Biochemist: The target is a protein kinase domain-containing protein from Rhabditida: MKCVYRHDRAPLFERLSTNFFQAAWGLEYLHAKNVLHRDIAARNCLYGDNKVKISDFGLTREGTVYQMDPHKRVPIRWLAPETLRMAIYTQKTDVFSYGIMCWEIYNNGIEPYPGMTVAEVNQNVKEGYRMELPANVHPDIQTYIKVRCWSENPNDRYSMADLAKHLQRTLQIPRPKFVENPHNRQ

The starting minibinder is: RFSASPEQRERLFRLFEELAREYGIPPEIVDFIFNFFYTRAKRAGPEDPEEAVREFLRELHAR

Modelled complex:
Amino acid sequence: MKCVYRHDRAPLFERLSTNFFQAAWGLEYLHAKNVLHRDIAARNCLYGDNKVKISDFGLTREGTVYQMDPHKRVPIRWLAPETLRMAIYTQKTDVFSYGIMCWEIYNNGIEPYPGMTVAEVNQNVKEGYRMELPANVHPDIQTYIKVRCWSENPNDRYSMADLAKHLQRTLQIPRPKFVENPHNRQ
Amino acid sequence: RFSASPEQRERLFRLFEELAREYGIPPEIVDFIFNFFYTRAKRAGPEDPEEAVREFLRELHAR
Repeated sequence: MKCVYRHDRAPLFERLSTNFFQAAWGLEYLHAKNVLHRDIAARNCLYGDNKVKISDFGLTREGTVYQMDPHKRVPIRWLAPETLRMAIYTQKTDVFSYGIMCWEIYNNGIEPYPGMTVAEVNQNVKEGYRMELPANVHPDIQTYIKVRCWSENPNDRYSMADLAKHLQRTLQIPRPKFVENPHNRQ
Repeated sequence: RFSASPEQRERLFRLFEELAREYGIPPEIVDFIFNFFYTRAKRAGPEDPEEAVREFLRELHAR
């Protein structure tokens, strides 16, 4: 289990920090453009409609809210409770899924909700169940994920802009110099 | 024709990276934005993947 807060394993620590910033900044960029991601995961998620044309890459001007066709396969384990209940996507559902992706990173890429079936995940998350982060994760990061990504009420979740700002401050990582050398095992 | 081969993905990424830089997308997020595009392109199967890259970045920039 790796924690960005720890510095005793520098190369792995730097990879974890890079992933957090790249994903947070990337999602912030998309949201500033009113684009919903809807597939925040380590490439394990299914994207909805297979009939999507190039114009349907989620770049429409009304991309701040999207309701998915309920007959499509969906990546249940990454979905916010309101998405599970009502098939609704917003920027705050992307924030919830970002928190799930962070959990994946801290748990070496294992599938979210280990030992639970898709049906159990669907029901339990809608009822308030949330995963635990490893105990050695920085306390502020634990709060950012458990409260500001995973709160039941979307309005209690941070925007990606707020989350990126707080993550940068907590991790104390010089943006360009630290990220620009990915093969450096510092 | 979209093939999803590693070789095609690499060519698309190099094109994407070049154009993203021209559009002012910070290099720190290019991988993330490319994966957003590529996941959708893989499912959509565009007839002209390089034009799909150009159209995606043009539309993203225009927002």

Structural biologist: All structures and binding outcomes here are computed, and none has been tested experimentally.

Biochemist: The first trial is F56L, in the binder's third helix. What happens?

Structural biologist: F56 rests against target L59. The replacement underperforms the starting design in silico. Leucine only grazes L59 and the binder shifts, perhaps because a smaller side chain fills this space less well.

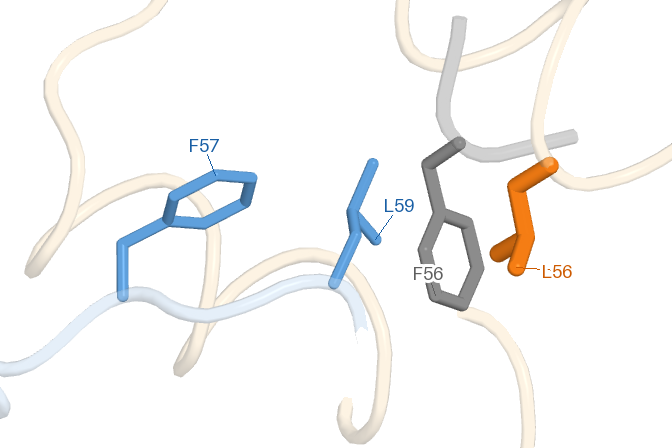
F56L near target F57 and L59, with the old side chain gray, the new one orange and target residues blue. The close-ups each come from a single predicted structure, whose polar contacts are dashed; some don't hold up in repeat predictions, and the text doesn't count them.

Biochemist: What about E28N, in the second helix?

Structural biologist: E28 only brushes target Q22 and P176. Asparagine is predicted to weaken binding greatly, and no reliable pose emerges. Such light contacts explain little, though losing the negative charge may matter.

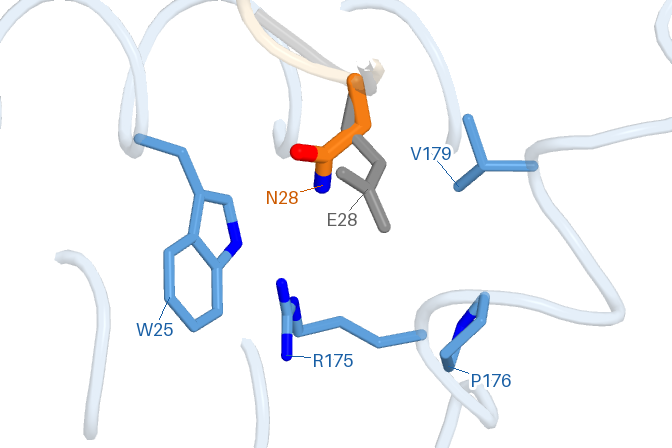
E28N laid onto the earlier pose, near target W25, R175 and P176.

Biochemist: And L60I, in the third helix?

Structural biologist: L60 lies against target Y29, K33 and L59, and its backbone hydrogen-bonds to K33. The replacement is about level with the running best in silico and is not kept. Isoleucine preserves the bond and trades L59 for V35, so an equally large hydrophobic group seems to serve.

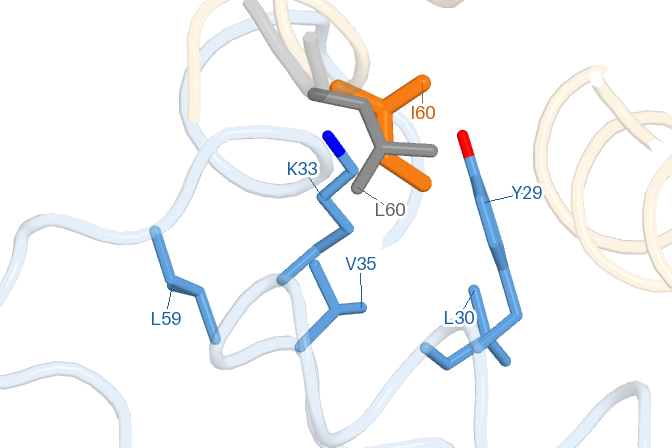
L60I among target Y29, K33, V35 and L59.

Biochemist: How does F36L fare, in the second helix?

Structural biologist: F36 nestles against target L30, V35 and H37. Predicted binding weakens. Leucine loses V35 and the pose moves, with new contacts elsewhere failing to compensate. The ring probably spans this patch better.

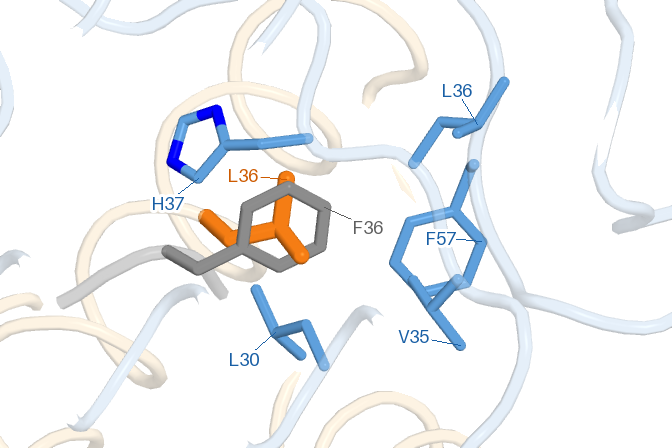
F36L beside target L30, V35 and H37.

Biochemist: And F36Q at that position?

Structural biologist: Replacing the same ring with glutamine underperforms badly in silico. The binder adopts a different pose, where Q36 merely skims target V35 and D56. A polar amide seems poorly suited to the largely hydrophobic patch that phenylalanine covers.

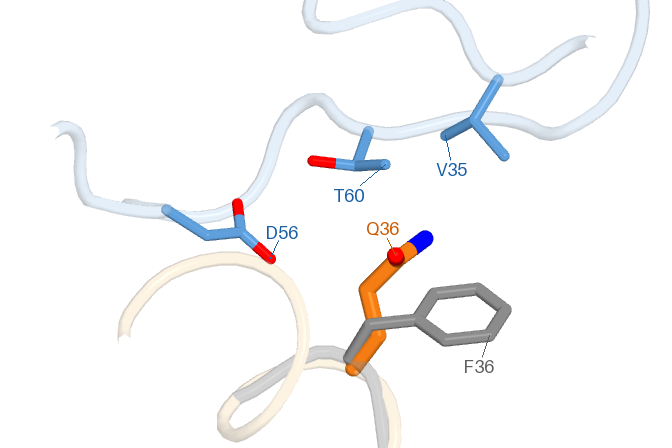
F36Q near target V35, D56 and T60, with the old binder laid onto the new pose.

Biochemist: What does R63Y do at the binder's C-terminus?

Structural biologist: R63 hydrogen-bonds to the backbone of target K33, N34 and L59, and leans on K33, V35, L59 and T60. The replacement is predicted to weaken binding sharply. Tyrosine retains only a faint touch on K33, and the lost hydrogen bonds are a likely cause.

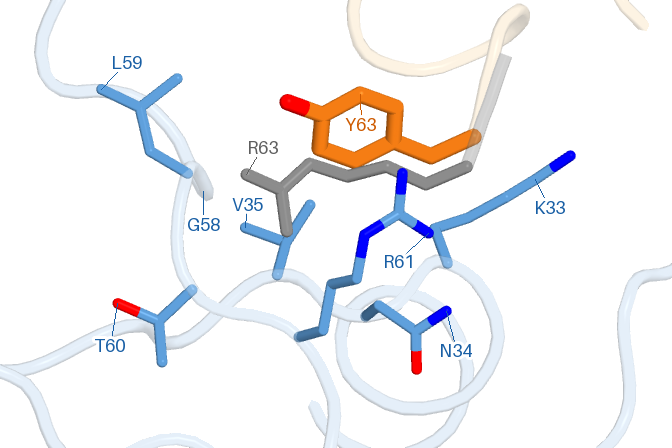
R63Y near target K33, N34, V35 and L59.

Biochemist: What about E55I, in the third helix?

Structural biologist: E55 has no consistent contact with the target. Isoleucine underperforms the running best in silico. It makes no lasting contact either, but the pose shifts and binder F32 loses target I40, so the effect looks indirect.

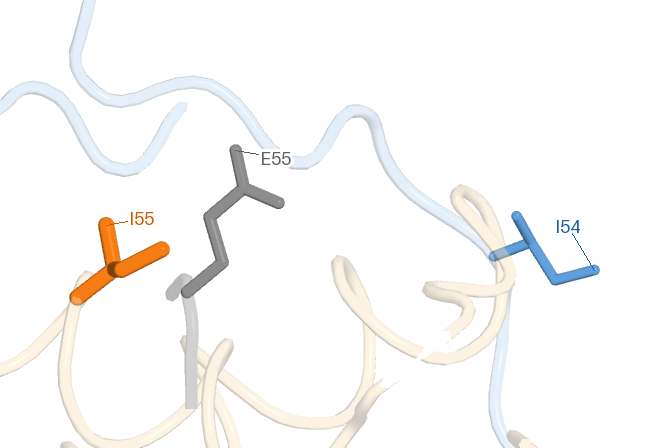
E55I with target I54.

Biochemist: How does L60K compare?

Structural biologist: This removes the leucine lying on target Y29, K33 and L59, and is predicted to weaken binding. Lysine hardly reaches K33 and V35, the backbone bond goes, and binder R63 loses several contacts as the pose moves. A positive charge beside target K33 is plausibly unwelcome.

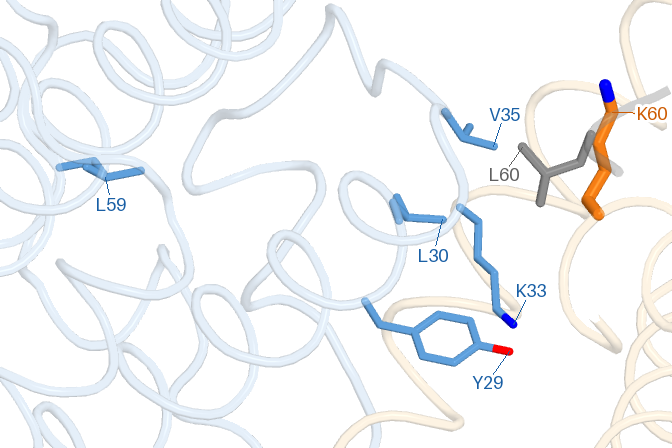
L60K near target Y29, K33 and V35.

Biochemist: And L60V?

Structural biologist: Valine in place of that leucine also underperforms in silico. It still meets target Y29 and K33, but loses L59 and the backbone bond. Since isoleucine is tolerated, valine is probably just too short.

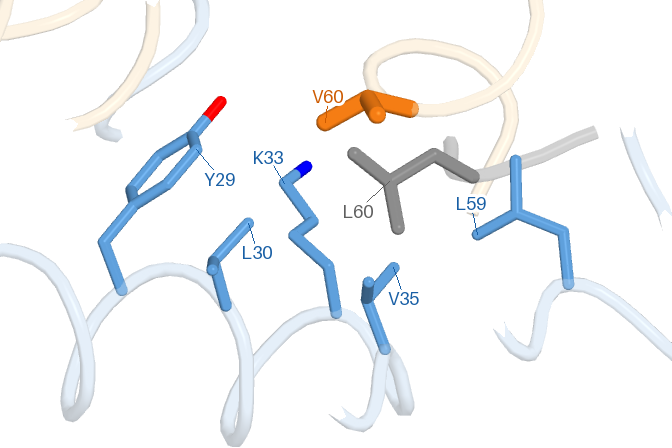
L60V near target Y29, K33 and L59.

Biochemist: What happens with E28D?

Structural biologist: The glutamate, lightly touching target Q22 and P176, gives way to a shorter acid. Predicted binding is essentially unchanged, and the starting design remains the running best. Aspartate grazes Q22 and W25 in a shifted pose. Compared with asparagine, this suggests that charge matters more than length, although no salt bridge appears.

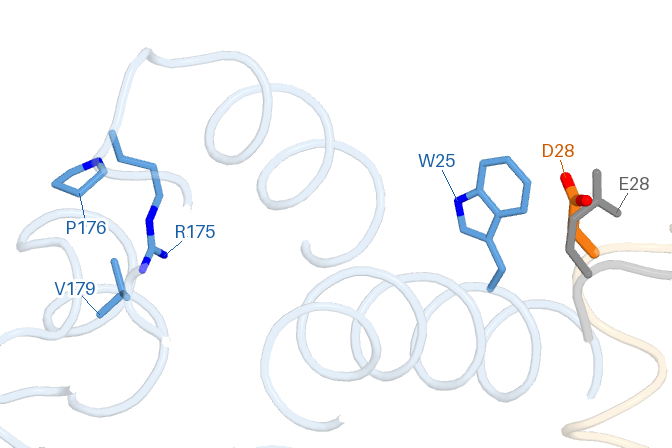
D replacing E28 near target W25, R175 and P176.

Biochemist: What about D31G, in the second helix?

Structural biologist: D31 makes no stable contact with the target. The replacement outperforms in silico and becomes the running best. Glycine makes none either, and it usually destabilizes helices, so the gain has no evident structural explanation.

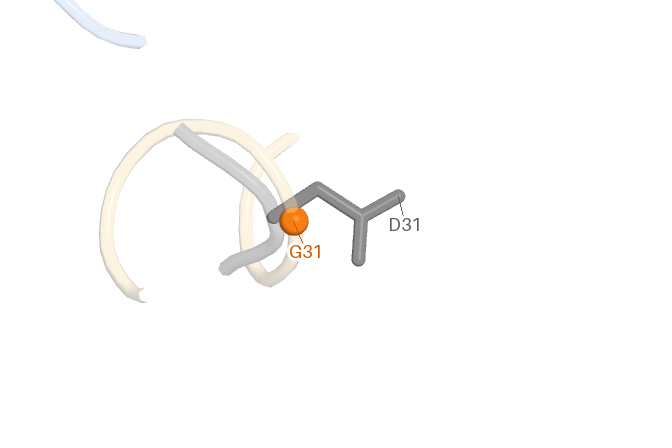
D31G, with no target residue close enough to draw.

Biochemist: With G31 carried forward, what does R63M do?

Structural biologist: R63 now touches target K33 and V35 and bonds to the N34 backbone, while sitting near the like charge of target R61. Methionine is predicted to weaken binding severely. It keeps K33 and V35, but the bond vanishes and the pose shifts. Packing alone appears insufficient, even with that possible repulsion removed.

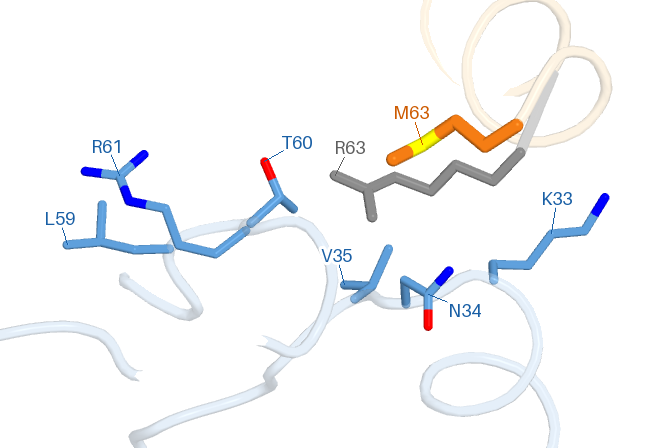
R63M near target K33, N34, V35 and R61.

Biochemist: And F56Y?

Structural biologist: F56 still rests on target L59. Tyrosine roughly matches the running best in silico and is not adopted. The pose moves, leaving it just brushing target L30. Both tyrosine and leucine largely give up L59, so aromatic bulk may count for more than that particular contact.

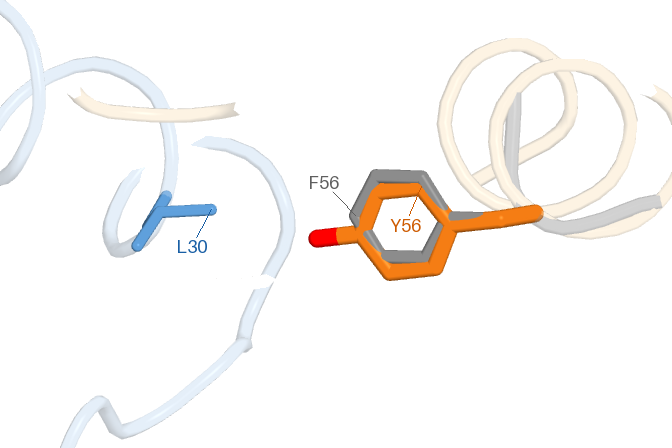
F56Y near target L30, with the old binder laid onto the new pose.

Biochemist: How does E59K fare, in the third helix?

Structural biologist: Binder E59 makes only glancing contact with target L59. The replacement is predicted to strengthen binding and joins G31 in the running best. Lysine finds no regular partner, the pose shifts, and binder I29 loses target F178. The charge reversal may act indirectly, but the contacts do not explain the gain.

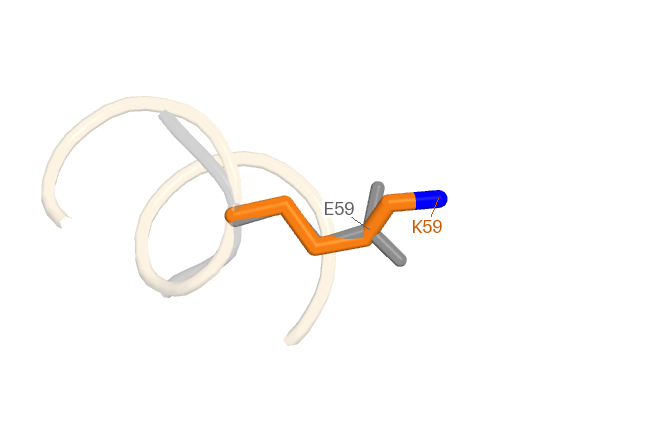
E59K, with the old binder laid onto the new pose and no target residue close enough to draw.

Biochemist: What about R63W on that background?

Structural biologist: Here R63 bonds to the backbone of target K33 and N34 and lies against K33 and V35. Tryptophan underperforms by a wide margin in silico. It retains the packing in a shifted pose but neither bond. As with tyrosine and methionine, arginine's hydrogen bonding seems to be what is missing.

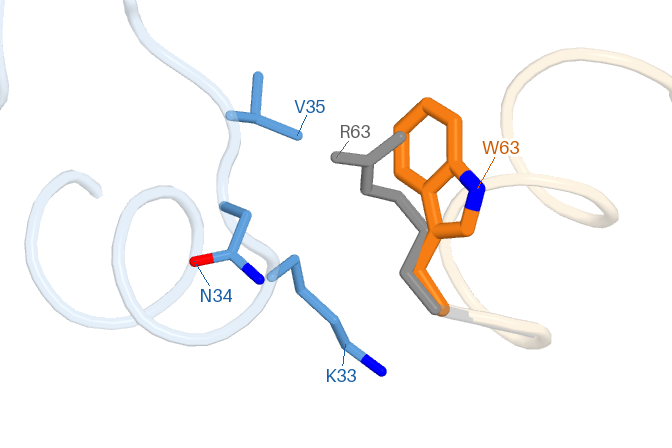
R63W beside target K33, N34 and V35.

Biochemist: And E22P, in the first helix?

Structural biologist: E22 has no persistent target contact. Predicted binding stays about the same, so the running best stands. Proline also stays clear of the target, though the pose moves. Its position at the helix end may make it tolerable.

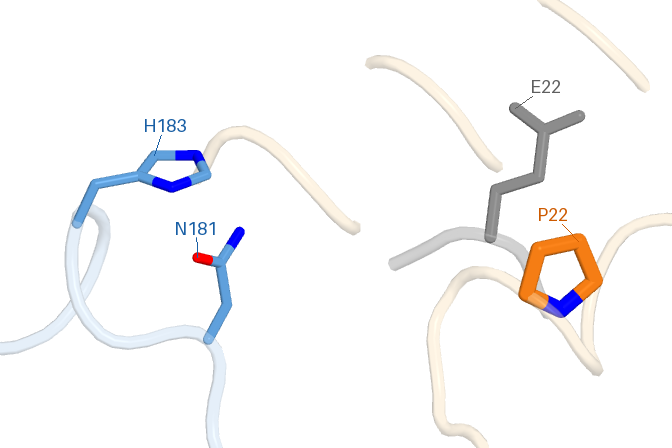
E22P with target N181 and H183.

Biochemist: What does F32L do, in the second helix?

Structural biologist: F32 sits among target A23, G26, L27, L30, H37, I40 and C45. Leucine is predicted to weaken binding substantially. It loses L30, H37 and I40, and the pose shifts. A new hydrogen bond from binder N35 to the target N44 backbone does not compensate, probably because the pocket is left underfilled.

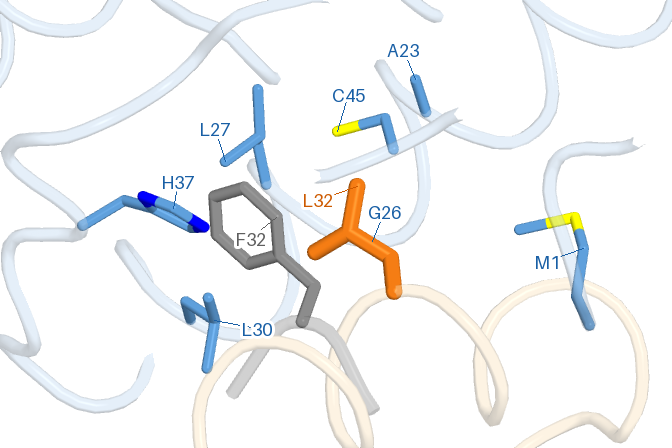
F32L among target A23, G26, L27, L30, H37 and C45.

Biochemist: And H61W, in the third helix?

Structural biologist: H61 bonds through its backbone to target K33. The replacement comes out about even in silico and is not kept. Tryptophan preserves that bond, adds a backbone bond to N181, and lies along target V179, E180, N181 and P182. These extra contacts may bring little because that terminal stretch could be flexible.

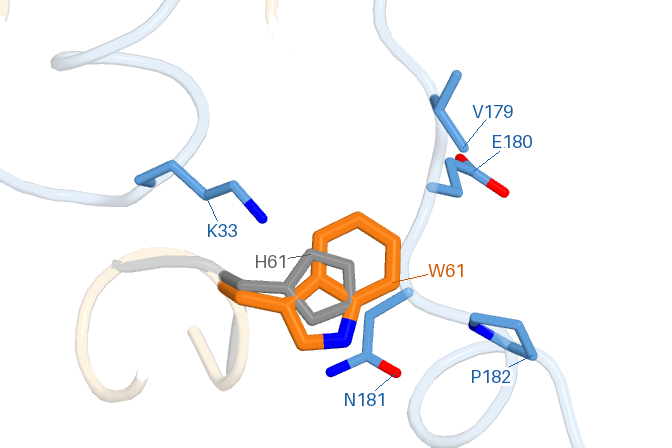
H61W near target K33 and V179 to P182, with the old binder laid onto the new pose.

Biochemist: Which design is best overall?

Structural biologist: D31G+E59K, which far outperforms the start in silico and has a confidently predicted interface: RFSASPEQRERLFRLFEELAREYGIPPEIVGFIFNFFYTRAKRAGPEDPEEAVREFLRKLHAR

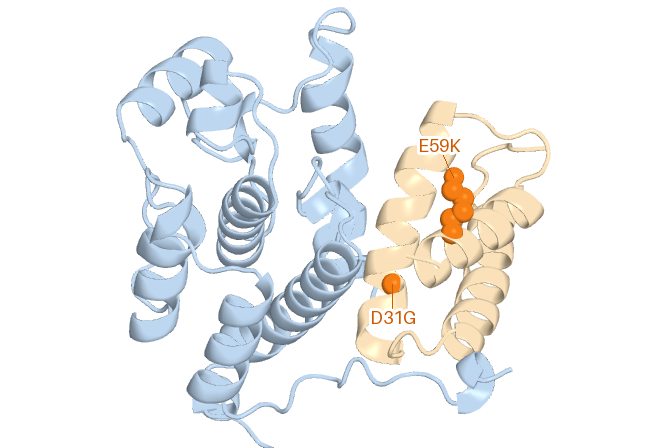
The final complex, with the target pale blue, the binder pale orange and the changed side chains as orange spheres.

Biochemist: So what does this target want from a binder?

Structural biologist: The predictions favor a hydrophobic face against the target helix bearing W25, G26, Y29 and L30. Binder F32 fills the neighboring pocket and F36 covers target L30, V35 and H37, with phenylalanine preferred to leucine at both. Binder I25, I29 and I33 add packing, and R40 bonds to the target H37 backbone, though these positions are not varied.

Elsewhere on the binder, they favor arginine at 63 to bond with the target backbone at K33 and N34, leucine or isoleucine at 60, an aromatic ring at 56 and an acid at 28. G31 and K59 help without steady contacts, for reasons that remain unclear. The predictions argue against shrinking the hydrophobic anchors, putting glutamine at 36, lysine at 60 or isoleucine at 55, and giving up the acid at 28 or the terminal arginine.